# Interface review: a nanobody against a gamma carbonic anhydrase family protein

The target is a gamma carbonic anhydrase family protein from Maritalea; the sequence shown may be one domain of it.

Target: MQYSFEGDVPQIASDAFVADSADLIGRIVAKSKSNIWYGSVLRGDIEPIIVGENANIQDLTVIHTDAGFPVEIGEYCTIGHRAILHGCKLEEGVLVGMGATIMNGCVIGKGSIVGAGAVVTEGQIIPPFSMVLGMPGKVKKELDPSSFDDRIAHAMGYVDRGQHYLTAVKPL

Starting nanobody, numbered sequentially along the chain: QVQLVETGGGLVQPGGSLRLSCTASGFTISPFPPTWYRQAPGKQRELVAVINTNGSFTNYTDSVRGRFTISRDNTKNMVYLQMNSLKPEDTAVYYCNVLFASSWGQGTQVTVSS

Computed backbone of the complex, before any changes:
């Protein structure tokens, strides 16, 4: 469901896919071909949440903010199932593994991977092309910059799926 | 058109100082957390400094901590990077960015050389 909050209304690109069971509240920007999947909650009632072009927010992901800490998700980002994003910035082509948590003030650099279940604690700055694992999250290795093509291809797979869902899924 | 324009770069000797400015055009910067980046020749663009929307939180990459200070003036629609104790390894093109802006600016060249 989409909700206004204090006069702020979600701004959803006409070609974005938003699942019916995803709850979007207030200051949400979903850019072109972004796709937001079932049971996700994006609550833009304190600071805005921006979902970049071709980014995917997979099922049951929770996104919230704090005063001074909006959420910015770059283009071609993949946010795995049941992730938690809170007051953070994800640069282009970031992959957040399923069940991962990213806290206020974090910046995840271009093309980096946050491993499944990892917890990136407040204020961490992750360099580009880094693999982050564990709780607390630590950079464990550097990724080849050419791996960015794999991130693009993965995100475009979700873009294609979302475009199909716009017409192929009907409520009963 | 939404743009961020960087100014204030130049040639400076090691140990010198520069102040970079970032001006938002076509939008108000106050609701966004701008970030300073830099890109040295042959390197990936790296984060330098972050500031949150109201200035209550700042952070820096380790290589500049204690030497660089990010600040913002929302009434002037501007963001600054004060760079002190400059080193040759700080030589790069510096960019200011927010996700709301659709593209990167041209940046401003900082060259630290004797």

Every structure and every binding outcome below was computed by a structure prediction model; none was measured in an assay.

## CDR2, CDR1 and CDR3 around Gly68, Pro70 and Glu72

The first candidate carried N52H + N54S, both in CDR2. If these substitutions were made, binding to the target was likely to be far poorer, so the starting design stayed the parent. In that parent, Asn52 rested against the target's Gly68, and Asn54 made only slight contact with the same residue. The model could not place the new pair reliably, so their contacts are unknown. Histidine is bulkier than asparagine and may have crowded the loop at Gly68, but the two changes were not separated.

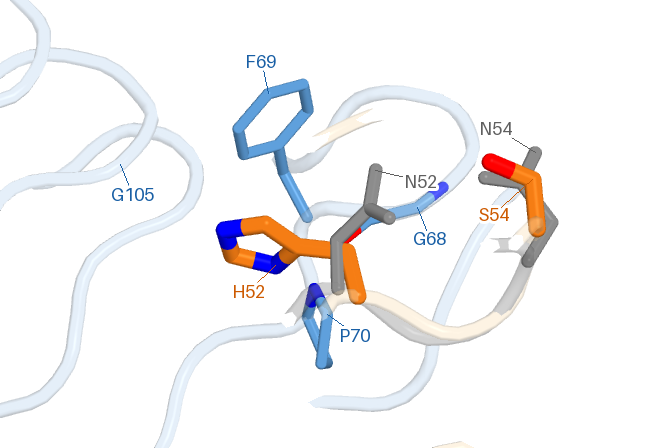
Close-up of N52H and N54S near target residues Gly68, Phe69, Pro70 and Gly105, with the old side chains gray, the new ones orange and the target blue. The close-ups each come from a single predicted structure, whose polar contacts are dashed; the discussion ignores those that don't recur across predictions.

The next candidate, P33L + T35Y, changed CDR1. Its predicted affinity probably sank well below the parent's, and neither substitution was kept. Pro33 had sat against the target's Pro70 and Glu72, while Thr35 only grazed Lys89. No trustworthy arrangement came back for Leu33 or Tyr35. One possible reason is size, since both replacements are larger than the residues they displaced, but the pair does not show which one did the damage.

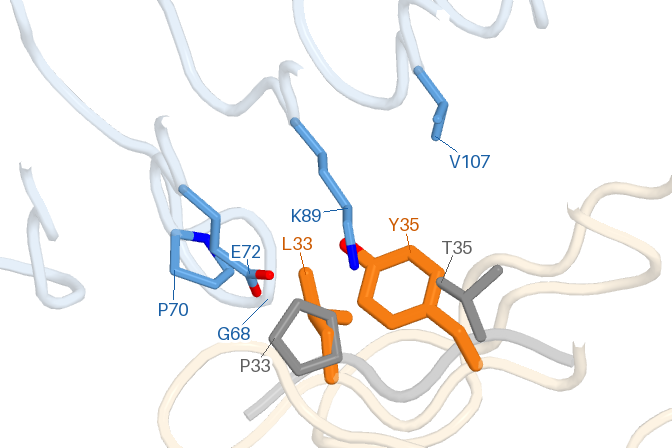
Close-up of P33L and T35Y, with target residues Gly68, Pro70, Glu72, Lys89 and Val107.

Now, when it came to F57E + L99Y, predicted binding got much worse, and the parent was unchanged. Phe57, in CDR2, had covered the target's Phe69, Gly105 and Gly123. Leu99, in CDR3, had packed among Ile50, Glu72, Ile73 and Gly74, while its backbone hydrogen-bonded to Lys31 and Glu72. The modelled pose was too uncertain to show what replaced this. F57E probably cost something by putting a charge where an aromatic ring had met Phe69; the share due to L99Y is unclear.

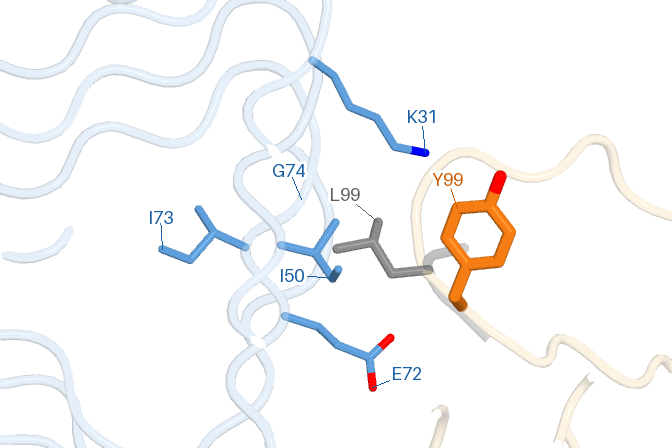
Close-up of L99Y, with target residues Lys31, Ile50, Glu72, Ile73 and Gly74.

## The CDR1 tip and the CDR2 turn

With P31W + T35N made in CDR1, binding to the target was likely to be better, and both substitutions were carried forward. Pro31 had only brushed Pro48 and Pro70; Trp31 lay firmly against the target's Arg27 and Pro48. Asn35 hydrogen-bonded to Lys89, which Thr35 had merely touched. Nearby, Phe32 gained Pro48, Pro70 and Glu72, while Pro33 gave up its packing on Pro70 and Glu72 and Tyr37 lost its hydrogen bond to Lys89. The broad surface of tryptophan probably helped, though Asn35 may have contributed too.

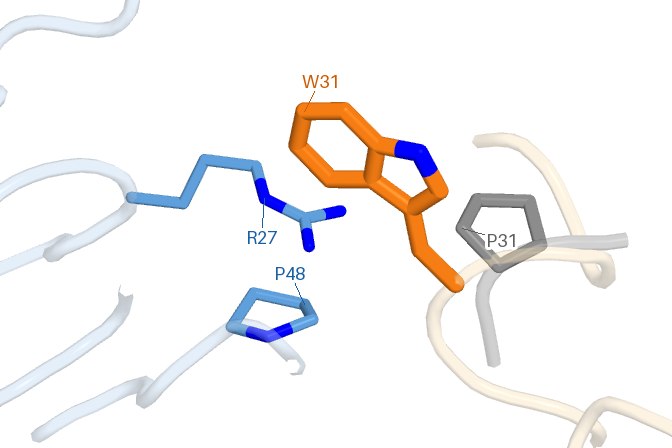
Close-up of P31W, with target residues Arg27 and Pro48.

I51V + T53I, in CDR2, came next. The variant's predicted affinity probably sank far below the parent's, and the parent stood. Val51 grazed Lys89 much as Ile51 had. Ile53 kept the backbone pairing with the target's Gly68 and the packing on Gly68 and Pro70, but lost Thr53's hydrogen bond to Glu47, which an isoleucine side chain cannot make. That is the one visible loss, and it seems small for so large a predicted drop, so the contacts leave much unexplained.

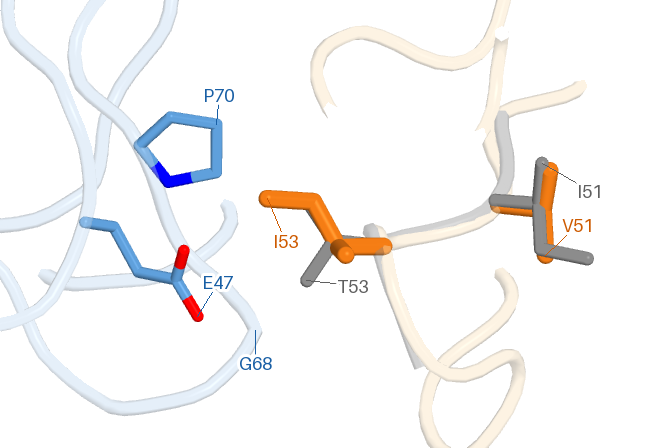
Close-up of T53I and I51V, with target residues Glu47, Gly68 and Pro70.

Now, when it came to W31P + P33Q in CDR1, predicted binding got worse, and Trp31 and Pro33 both stayed. Pro31 returned to a glancing contact with Pro48 and Pro70. Gln33 packed on the target's Pro70, but the backbone hydrogen bond that Pro33 had made to Lys89 was gone. Phe32 also lost Pro48, Pro70 and Glu72. New contacts from Val50 to Val107 and Ile125, and from Leu99 to Ile73, did not make up for this. The smaller surface at position 31 is a likely factor, though P33Q may share the blame.

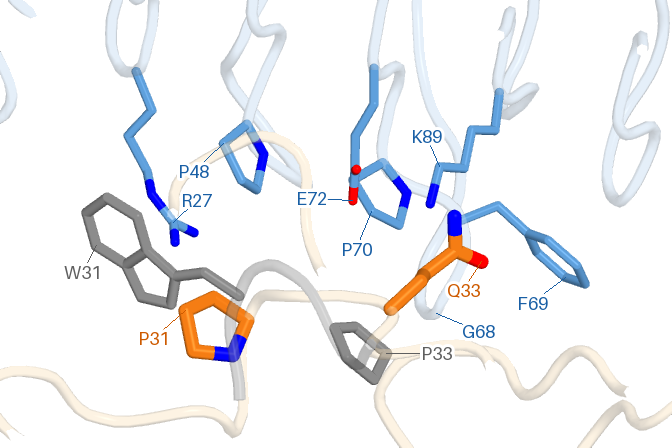
Close-up of P33Q and W31P, with target residues Arg27, Pro48, Gly68, Phe69, Pro70, Glu72 and Lys89.

## CDR3 and its neighbors

If L99K + F100I was made in CDR3, binding to the target was likely to be far poorer, and the parent was retained. Leu99 had been lying against Glu72, Lys89, Leu90 and Glu91, with a backbone hydrogen bond to Glu72, and Phe100 had covered Ile50. The model settled on no dependable position for either replacement. Lysine brings a positive charge close to the target's Lys89, which may have been unfavorable despite the acidic residues nearby. The effect of F100I cannot be separated.

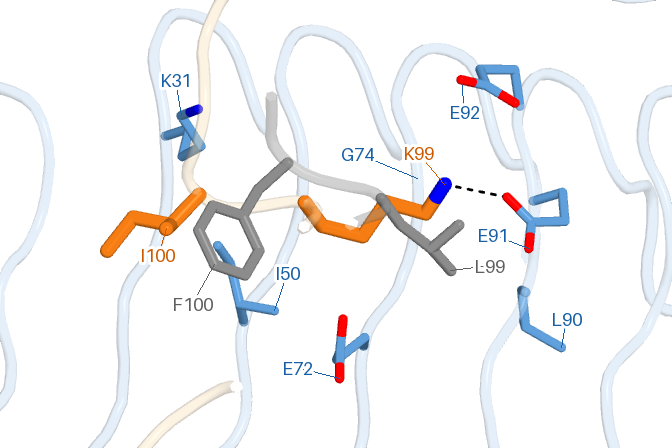
Close-up of L99K and F100I, with target residues Lys31, Ile50, Glu72, Gly74, Leu90, Glu91 and Glu92.

The N54D + V98T variant's affinity probably sank below the parent's, so Asn54 and Val98 were kept. Asn54, in CDR2, had lightly met the target's Ala67 and Gly68; Asp54 held no lasting contact. In CDR3, Thr98 touched Glu72 as slightly as Val98 had. Elsewhere, Leu99 gained Ile50, Gly74 and a backbone hydrogen bond to Lys31, but Pro33 and Asn35 lost their hydrogen bonds to Lys89, and Thr53 no longer packed on Gly68. Losing that hold on Lys89 may explain part of the decline, though neither substituted residue touched it.

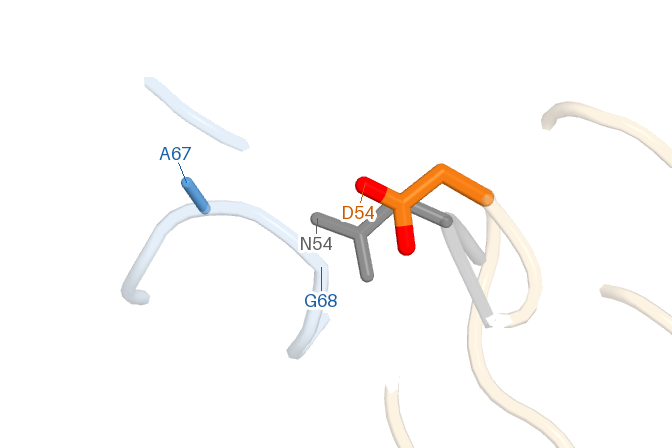
Close-up of N54D, with target residues Ala67 and Gly68.

Now, when it came to P33E + F100Y, predicted binding got much worse, and the parent again remained in place. Pro33, in CDR1, had offered a backbone hydrogen bond to the target's Lys89, and Phe100, in CDR3, had covered Ile50. Neither new residue could be located with confidence. Glutamate might have been expected to attract Lys89, so simple charge matching did not account for the result, and the pair alone could not show whether Tyr100 was at fault.

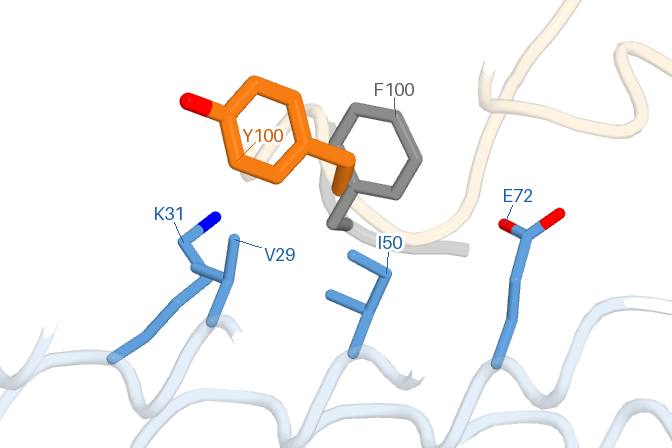
Close-up of F100Y, with target residues Val29, Lys31, Ile50 and Glu72.

## The CDR2 turn and the hydrophobic patch

With I51Y + N54K made in CDR2, binding to the target was likely to be better, and both substitutions entered the parent. Tyr51 held no lasting target contact, whereas Ile51 had at least grazed Lys89. Lys54 packed on Ala67 and Gly68, which Asn54 had only skimmed. Phe100 also gained Glu72. Thr53 lost its hydrogen bond to Glu47 and its packing on Gly68, so neither contact appears essential. The longer reach of lysine is a plausible source of the gain, but Tyr51 cannot be ruled out.

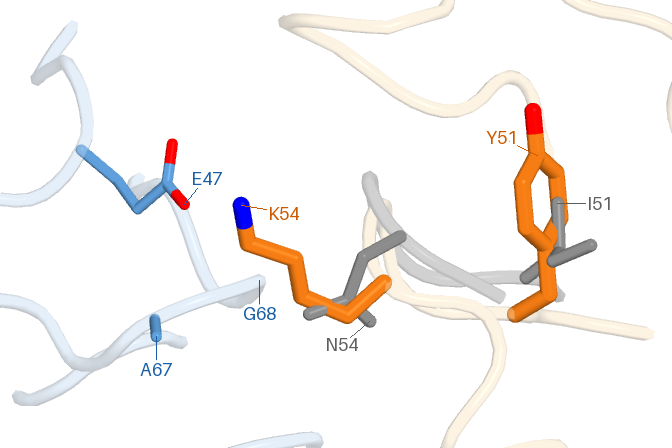
Close-up of N54K and I51Y, with target residues Glu47, Ala67 and Gly68.

The affinity of the F32L + F100Y variant probably rose above the parent's, and both substitutions were carried forward. In CDR1, Leu32 kept Phe32's packing on Ile50, Pro70 and Glu72 but let go of Pro48. In CDR3, Tyr100 packed on the target's Lys31 and Ile50, and its backbone hydrogen-bonded to Lys31 and Glu72. Trp31 reached Ile50 as well. Against this, Pro33 and Asn35 lost their hydrogen bonds to Lys89, and Leu99 lost Leu90. Tyrosine keeps an aromatic ring beside Ile50, which may have helped. Its success here also suggests that P33E was the greater problem in the earlier pairing, although the surrounding design had changed.

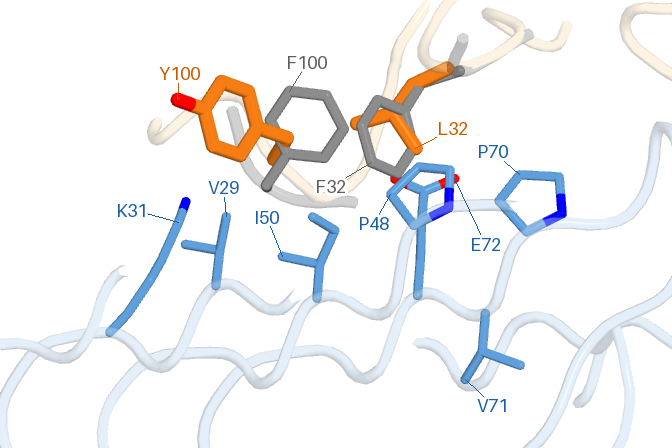
Close-up of F32L and F100Y, with target residues Val29, Lys31, Pro48, Ile50, Pro70, Val71 and Glu72.

Now, when it came to N35F + F57Y, predicted binding got better, and both became part of the parent. Asn35, in CDR1, had been reduced to a faint contact with Lys89; Phe35 packed on Lys89 and Val107. Tyr57, in CDR2, stayed against the target's Phe69 but gave up Gly105 and Gly123. Leu32 recovered Pro48. The larger nonpolar surface of Phe35 is the likelier contributor, since Tyr57 made fewer contacts than Phe57, but the two were not tested apart.

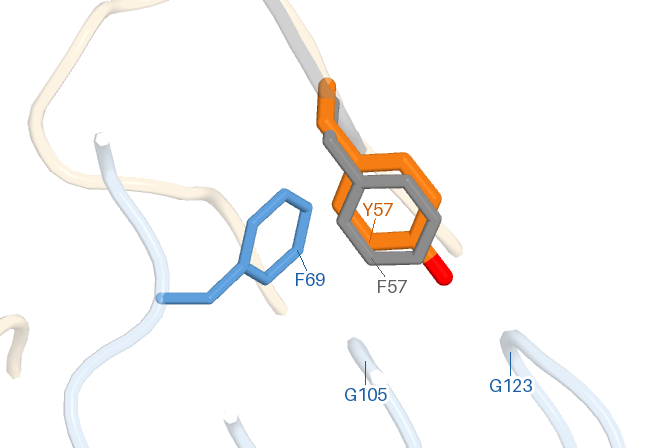
Close-up of F57Y, with target residues Phe69, Gly105 and Gly123.

## Pro33, Lys54, Leu99 and the quieter positions

If P33M + K54M was made, binding to the target was likely to be far poorer, so Pro33 and Lys54 remained. Pro33 had been packing on the target's Pro70, and Lys54 on Ala67 and Gly68. The model gave no firm placement for either methionine. Methionine is long enough to replace much of lysine's reach but lacks its charge, and it is bulkier than proline; either difference could have mattered.

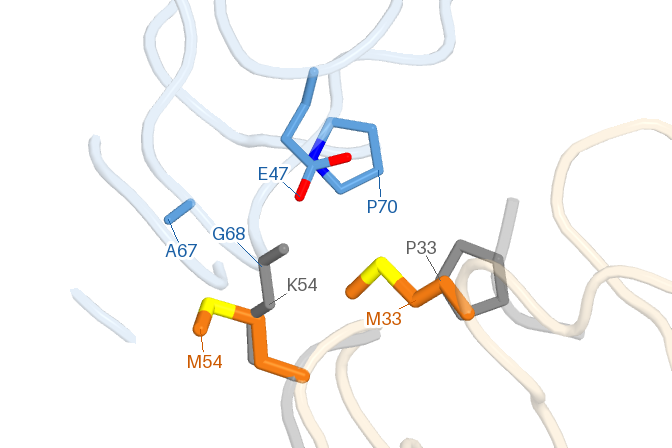
Close-up of K54M and P33M, with target residues Glu47, Ala67, Gly68 and Pro70.

The T53S + L99D variant's affinity probably sank far below the parent's, and neither substitution was kept. Thr53, in CDR2, had paired backbone to backbone with Gly68. Leu99, in CDR3, had packed on Glu72, Lys89 and Glu91, with a backbone hydrogen bond to Glu72. Where the new residues would sit remained unresolved. Aspartate would bring a negative charge near Glu72 and Glu91, a probable source of repulsion, while the part played by T53S is unknown.

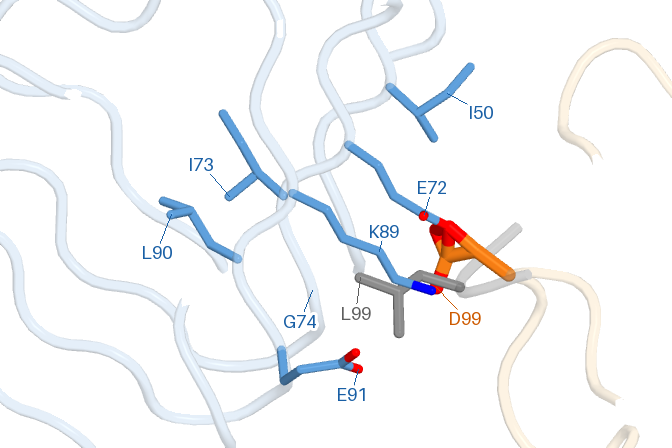
Close-up of L99D, with target residues Ile50, Glu72, Ile73, Gly74, Lys89, Leu90 and Glu91.

Now, when it came to V50I + N97G, predicted binding got much worse, and the parent kept Val50 and Asn97. Val50, in CDR2, had made slight contact with the target's Val107, and Asn97, in CDR3, with Lys89. The replacements had no reliable modelled position. Such minor contacts do not explain so large a predicted loss.

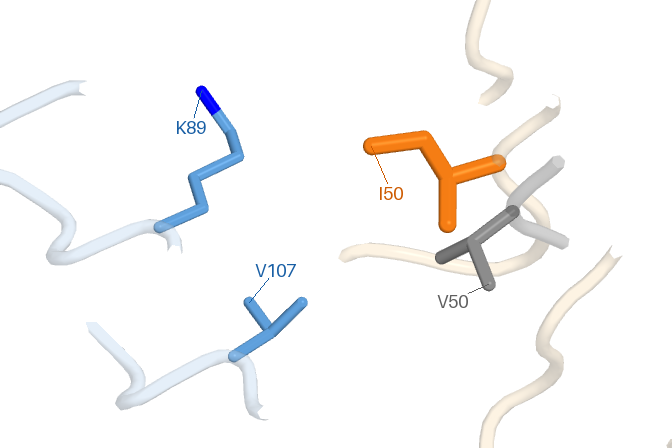
Close-up of V50I, with target residues Lys89 and Val107.

## The best design

The best design overall was the N35F + F57Y candidate, predicted to bind far better than the start. Relative to that start, it carries P31W, F32L, T35F, I51Y, N54K, F57Y and F100Y.

Final nanobody: QVQLVETGGGLVQPGGSLRLSCTASGFTISWLPPFWYRQAPGKQRELVAVYNTKGSYTNYTDSVRGRFTISRDNTKNMVYLQMNSLKPEDTAVYYCNVLYASSWGQGTQVTVSS

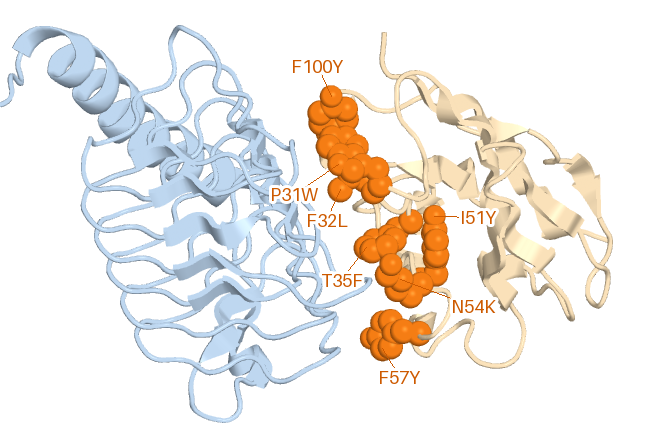
The whole final complex, with the target pale blue, the binder pale orange and the side chains that differ from the start shown as orange spheres.

## What this target wants from a binder

The predictions favor a broad nonpolar CDR1 surface. Trp31 covers the target's Val29, Pro48 and Ile50, Leu32 adds Pro70 and Glu72, and Phe35 packs on Lys89 and Val107. Pro33 is best left alone: leucine, glutamine, glutamate and methionine all appeared in poorer candidates, though always with a partner.

In CDR2, the predictions favor a long, positively charged Lys54 over Ala67 and Gly68, and an aromatic residue at position 57 against Phe69. Asn52 and Thr53 are safest kept, as changes there came only in poorer pairs. In CDR3, Leu99 suits its mixed surroundings better than tyrosine, lysine or aspartate did in their pairings, and Tyr100 works beside Lys31 and Ile50 when Pro33 is intact.

Tyr37, Gln44, Leu47 and Asn59 also meet the target but were never varied, so keeping them is the cautious choice. The main things to avoid are charge at positions 57 and 99, bulkier replacements for Pro33, and casual changes at Val50 or Asn97, whose slight contacts understate the predicted risk. Because substitutions were tested in pairs, single changes would be the most informative next test.